# Fitting a helical minibinder to a HEAT repeat surface

The target, a HEAT repeat domain-containing protein from Pseudomonadota, presents a site where aromatic and aliphatic side chains lie among arginines, lysines and histidines. A binder must cover the nonpolar patches while leaving the neighbouring polar groups either a partner or access to water.

Target sequence: MINSAEEFMRLRSSQIKLEYDRSALEEVPIEVWYELVNDHPDYRQWVIHNKIVPLEILEYLYKIYSSLKLHIARKRKLSVELFERLSDDPDRYVRSIIAINRKTPLPLLERLMRDKVKDVAKSARRSHAERTKPAAPANNA

Starting 66-residue minibinder: MKSAEELISRLQIIYDELARNGGSEEELEELFEEYREIFKKQGYDIKNLDEVIEMLWEDYESDDFF

The two are predicted to dock like this:
């Protein structure tokens, strides 16, 4: 467990893989997450990068920092509400990332197949085909 | 010409498509080098691009493909 913003920043900025991996994999107290996102802007994307960052922190970042929406949209552990908001985002690149995201609820993916922007709709149709096709036998050369 | 921010957004989309289709380390390096060359030709700040590329390599190494 990482118990301070200073410890998180040291681990993330380390050249030692075991140390920067800890910043991506370990728990951090909610108060420390808020300190990082409020006081240390250079680390906000690395907060999002952490595999177990609470939804509360992702929702906070979503509301305040529009530039981070693409990073948030790549996360697998989003709430249904965040998936819904990101899938309806005015930025076509945010909608494209949601169309590619493996965990996007199928009803939202089906809506994205009809998106006004052709690239978004194409990504959604490809993702939908991959997620709904029967399992294929293994292909060995 | 696309802005630096738009190019970084496109890079993340292309990476996610390649990674979910089993893109090789070699294919990813070609993609990242293509974007580095675009940034050099346009005079865009390479530091922001390199930070995103670092993040994408760490995603690839963790086997967290979506």

All structures and changes in binding described here come from a computational model's assessment of predicted interfaces, not from measurement. Mutations are always in the binder, and the partners they contact belong to the target. Each design is built from and compared with the working design, the best so far.

## 1. M55A

M55A is predicted to impair binding. In helix 3, Met55 lies against target Trp46, His49 and His71, whereas alanine reaches only Trp46. Binder Asp59 also loses its hydrogen bond to His49. Poorer coverage of this patch probably explains the cost.

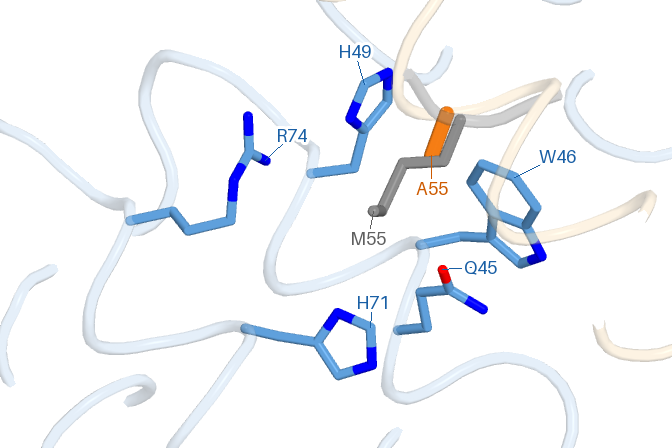
M55A near target Trp46, His49 and His71, with the old side chain gray, the new one orange and target residues blue. Each close-up shows one of several predicted models, with close polar atoms joined by dashes; a bond that most other predictions lack is treated as absent in the text.

## 2. F66L

F66L leaves predicted binding about the same and is not kept. The terminal Phe66 rests against target Arg76, while leucine finds no steady partner, suggesting that this contact contributes little.

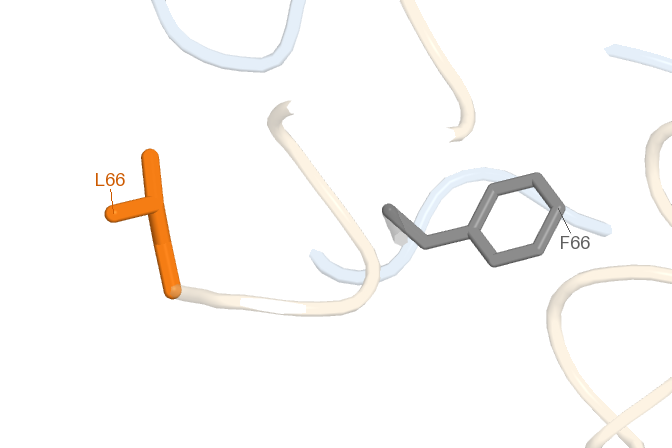
F66L, with the old binder superimposed on the new pose.

## 3. M55F+E58P

M55F+E58P is predicted to impair binding severely. Beforehand, Met55 covers the aromatic patch and Glu58 engages target Arg12, Tyr20 and His49. Afterwards, the binder cannot be placed reliably. Proline may disrupt helix 3, but neither mutation is tested alone.

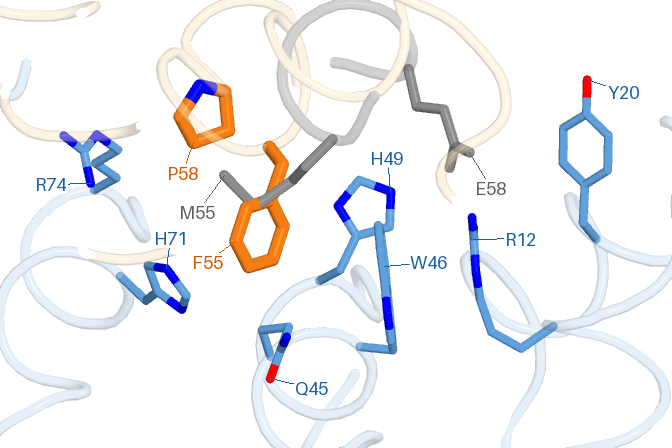
M55F+E58P near target Arg12, Tyr20, Trp46 and His49.

## 4. Q12M+M55A+D64N

Together, Q12M+M55A+D64N are predicted to improve binding, and all enter the working design. In helix 1, Met12 settles against target Leu70, His71, Arg74 and Ile97, which glutamine only grazes. Ala55 again retains just Trp46, and loop position 64 has no steady partner either way. Since M55A alone is unfavorable, the new packing may compensate, although its share is not isolated.

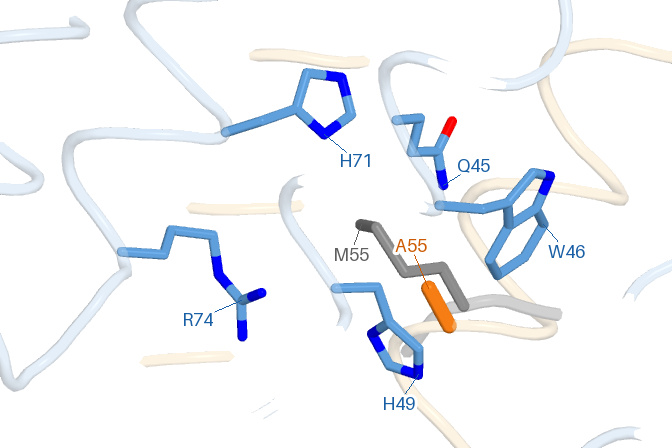
M55A near target Trp46, His49 and His71.

## 5. D16A+E51N

Predicted binding improves with D16A+E51N, and both are carried forward. Position 16 trades a salt bridge with target Arg74 for nonpolar contact with Ile100. Asn51, like the glutamate, touches Trp46 and makes a backbone hydrogen bond with Gln45. Shedding charges that are costly to desolvate may outweigh the lost ion pair.

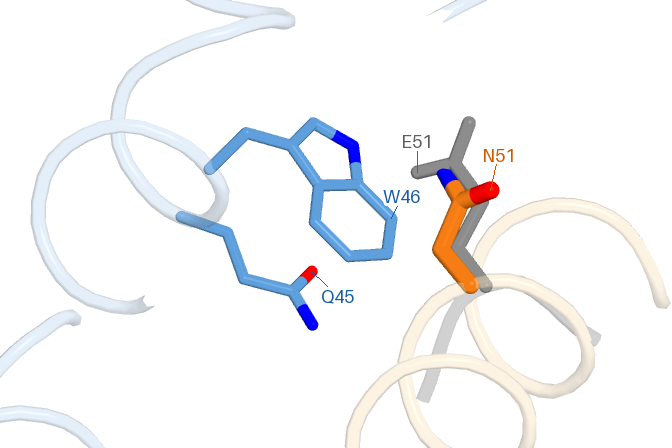
E51N beside target Gln45 and Trp46.

## 6. S9I+R20F+A55L

S9I+R20F+A55L sharply impairs predicted binding. Ser9 originally meets target Tyr93, Arg20 reaches Ile100 and Ser127, and Ala55 touches Trp46. The variant has no dependable pose, so crowding and lost hydrogen bonding remain only possible explanations.

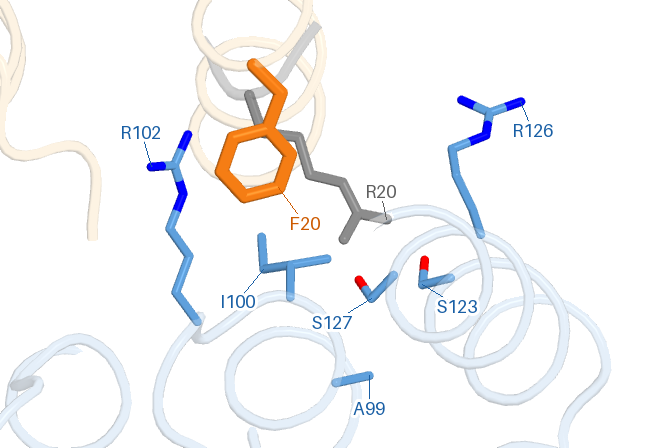
R20F near target Ile100, Arg126 and Ser127.

## 7. L56Y

L56Y is predicted to impair binding greatly. In helix 3, tyrosine lies against target Arg74, which leucine hardly reaches, and the binder's tail gains backbone hydrogen bonds with Arg76 and Arg102. These added contacts do not explain the loss.

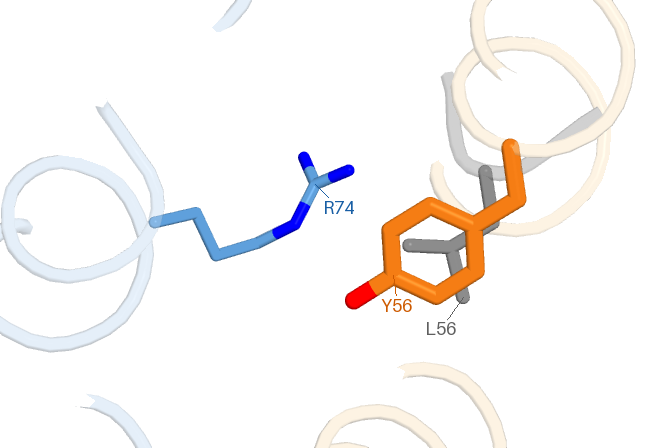
L56Y beside target Arg74.

## 8. E54L

With E54L, predicted binding holds level and the working design stands. Leucine gives up the salt bridge from helix 3 to target Arg12 but still touches Trp46, so the ion pair appears dispensable.

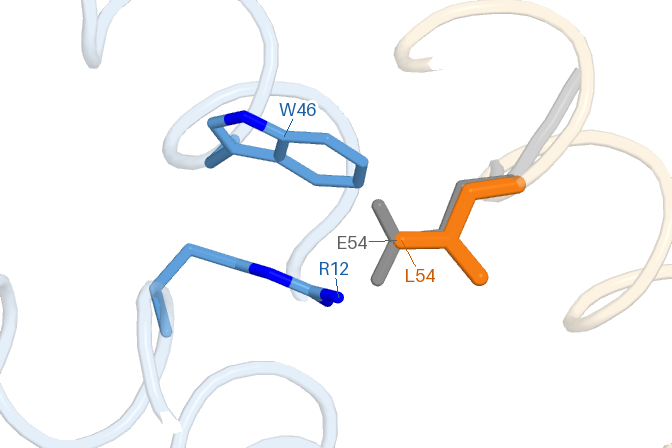
E54L beside target Arg12 and Trp46.

## 9. I13V

I13V is predicted to improve binding and joins the working design. Both side chains sit in helix 1 against target Tyr93, Ser96 and Ile97. Valine, one carbon smaller, may fit more comfortably, though the unchanged partners offer no direct explanation.

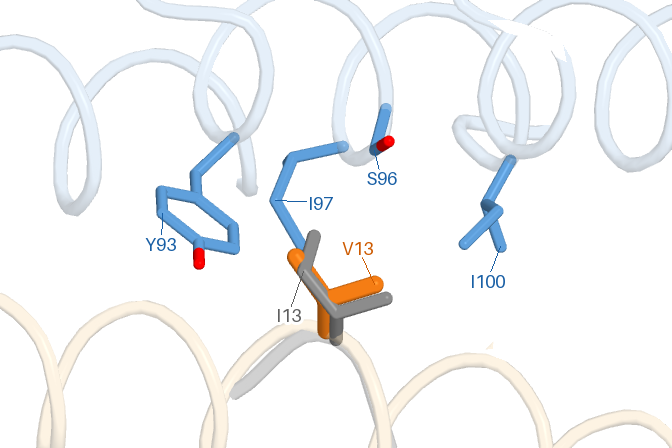
I13V among target Tyr93, Ser96, Ile97 and Ile100.

## 10. A19I+I38E+E54R

A19I+I38E+E54R makes little difference to predicted binding and is set aside. Positions 19 and 38 lack steady partners before and after. Arg54 replaces attraction to target Arg12 with a nearby like charge, yet keeps contact with Trp46 and hydrogen bonds to the Ser14 backbone.

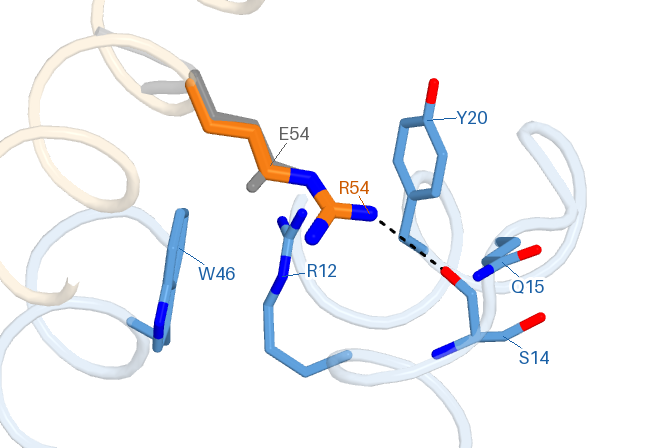
E54R near target Arg12, Ser14 and Trp46.

## 11. R10M+E17Q+N21D

R10M+E17Q+N21D is predicted to be neutral and is not retained. Along helix 1, Met10 preserves contact with target Tyr93, while Gln17 withdraws from Ile100 and Ser123. Asp21 turns a hydrogen bond with Arg126 into a salt bridge, so gains and losses may cancel.

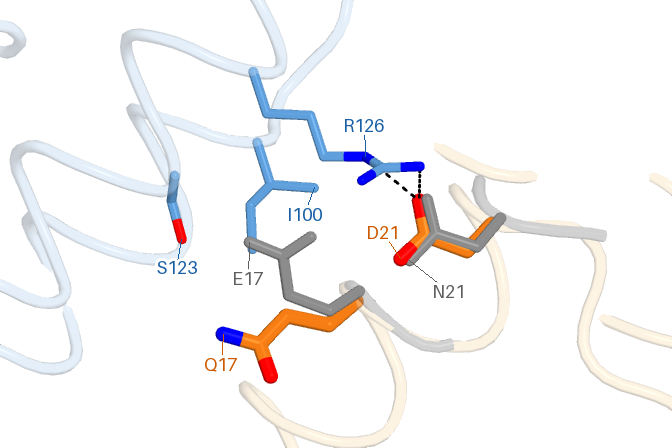
E17Q+N21D near target Ile100, Ser123 and Arg126.

## 12. F66D

Predicted binding is essentially unchanged by F66D, so phenylalanine stays. In the working design, Phe66 touches target Arg74 and Ile100 and makes a backbone hydrogen bond with Arg76. Aspartate loses all of this, perhaps cheaply because a chain end is mobile.

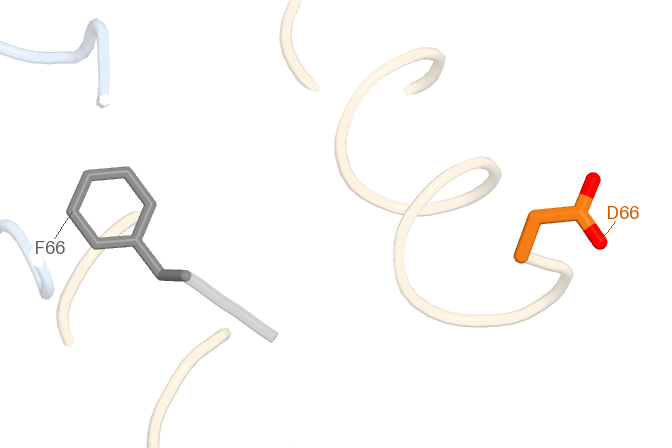
F66D, with the old binder overlaid on the new pose.

## 13. E17Q+V52S+E54Q

E17Q+V52S+E54Q is predicted to impair binding. Gln17 keeps its contacts with target Ile100 and Ser123, and position 52 remains peripheral. Gln54 loses the Arg12 salt bridge, a loss tolerated in other designs. Binder Arg20 and Asn51 also lose backbone hydrogen bonds with Ser123 and Gln45, which may reflect a shift in seating.

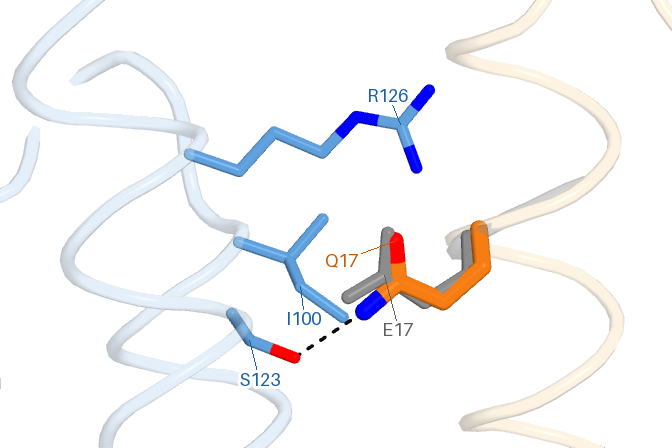
E17Q near target Ile100, Ser123 and Arg126.

## 14. I14A+A19I+N21D

I14A+A19I+N21D neither improves nor impairs predicted binding and is dropped. Positions 14 and 19 make no steady contact. Asp21 again pairs with target Arg126 without evident benefit, while Ser123 loses a hydrogen bond with binder Glu17 and gains one with binder Arg20.

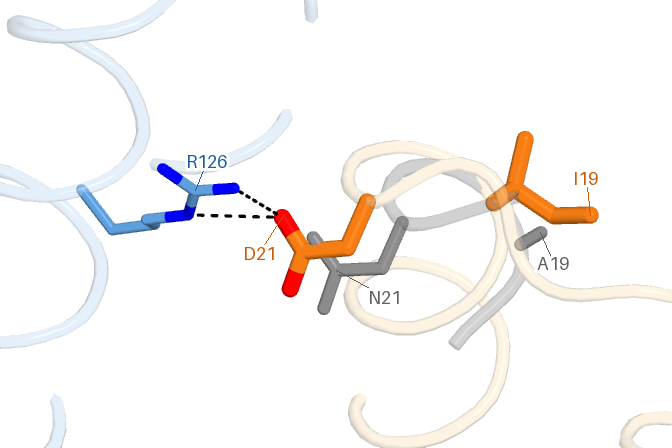
A19I+N21D with target Arg126.

## 15. R20A+E54R+A55G

R20A+E54R+A55G leaves predicted binding much as it is, and the working design remains. Ala20 forfeits hydrogen bonds to target Ser123 and Ser127, Gly55 only skims Trp46, and Arg54 reaches the Ser14 backbone while staying on Trp46. The lost contacts seem either minor or compensated.

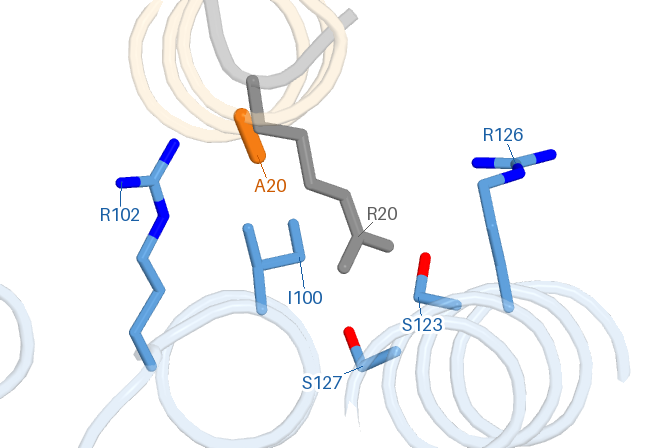
R20A near target Ile100, Arg102, Ser123 and Ser127.

## 16. E17M+E54F+F65D

E17M+E54F+F65D is predicted to impair binding heavily. Met17 keeps contact with target Ile100 but loses the Ser123 hydrogen bond. Phe54 exchanges its salt bridge for packing across Arg12, Tyr20 and Trp46, and Asp65 in the tail releases Arg76. As in design 13, binder Arg20 and Asn51 lose backbone hydrogen bonds, so altered seating may contribute.

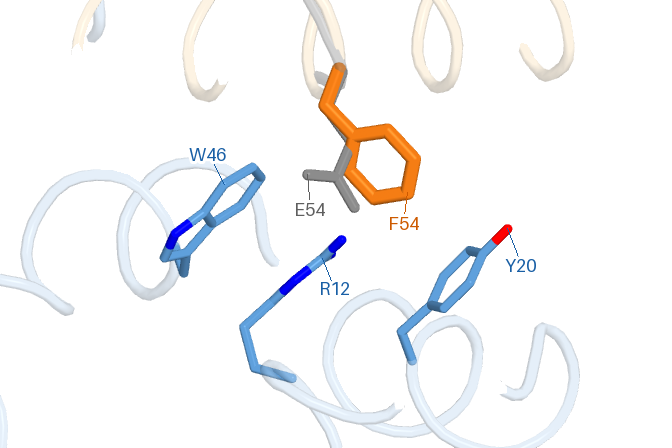
E54F among target Arg12, Tyr20 and Trp46.

## 17. E6M+R20Y+L56G

With E6M+R20Y+L56G, predicted binding is severely impaired. In the working design, Glu6 hydrogen bonds to target Tyr93, Arg20 spans Ile100, Ser123 and Ser127, and Leu56 brushes Arg74. No trustworthy pose emerges for the variant. Glycine may destabilize helix 3, but the cause is unresolved.

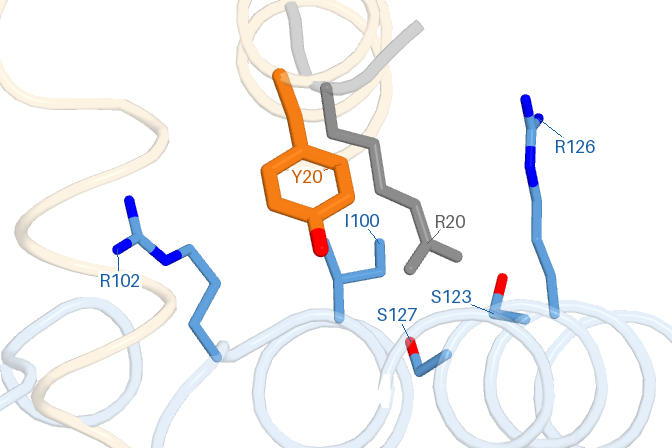
R20Y, overlaid on the earlier design's pose, near target Ile100, Ser123, Arg126 and Ser127.

## 18. S9A+F66D

S9A+F66D has no appreciable effect on predicted binding and is not adopted. Ala9 keeps contact with target Tyr93 and adds Leu70, while Asp66 again disengages. Because F66D alone is neutral, position 9 seems to accept either small residue.

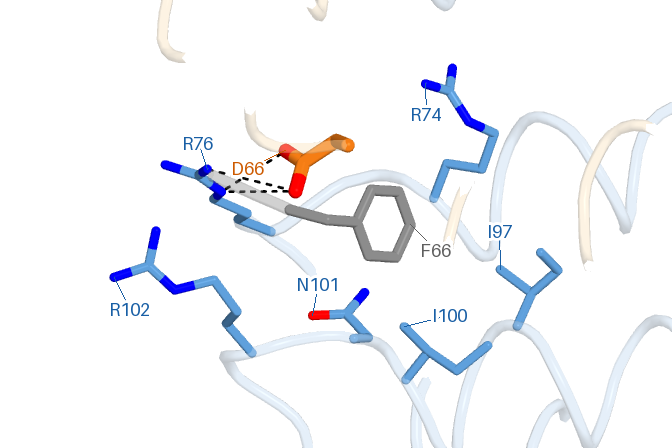
F66D with target Arg74, Arg76 and Ile100.

## 19. E54R

On its own, E54R is predicted to leave binding about the same, so glutamate stays. Arginine places a like charge beside target Arg12, the former salt bridge partner, yet still lies on Trp46. Charge therefore appears to matter little at this position.

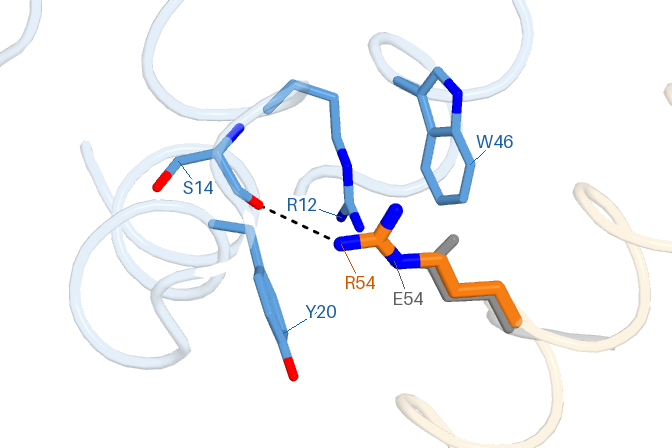
E54R near target Arg12, Tyr20 and Trp46.

## What the target wants from a binder

The best design carries Q12M+I13V+D16A+E51N+M55A+D64N and is predicted to bind far better than the start, with a confidently modelled interface.

Final sequence: MKSAEELISRLMVIYAELARNGGSEEELEELFEEYREIFKKQGYDIKNLDNVIEALWEDYESDNFF

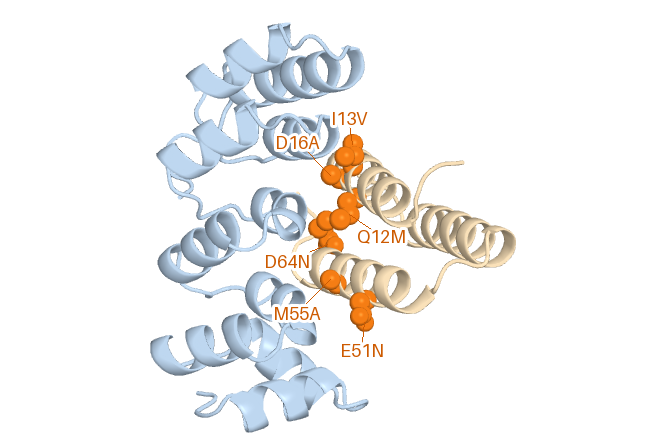
The final complex, with the target pale blue, the binder pale orange and side chains that differ from the start as orange spheres.

The predictions favor a compact nonpolar face on binder helix 1: Met12 against target Leu70, His71 and Arg74, Val13 against Tyr93, Ser96 and Ile97, and Ala16 against Ile100. Only the benefit of valine is isolated. Nearby, binder position 9 suits serine or alanine, and polar Glu6, Glu17, Arg20 and Asn21 supply flanking hydrogen bonds, not all of them essential.

On helix 3, the favored binder covers target Trp46 with Asn51, Ala55 and position 54, which accepts glutamate, leucine or arginine. Alanine at 55 is unfavorable when introduced alone. The binder's acidic Glu58, Asp59 and Asp63 meet target Arg12, Lys51, Arg74 and Arg76, although their individual worth is untested, while the terminal side chain matters little.

The predictions argue against tyrosine at binder position 56. They also disfavor combinations that put proline at 58, glycine at 56, or aromatic rings at 20 or 54, even where the added bulk creates new contacts.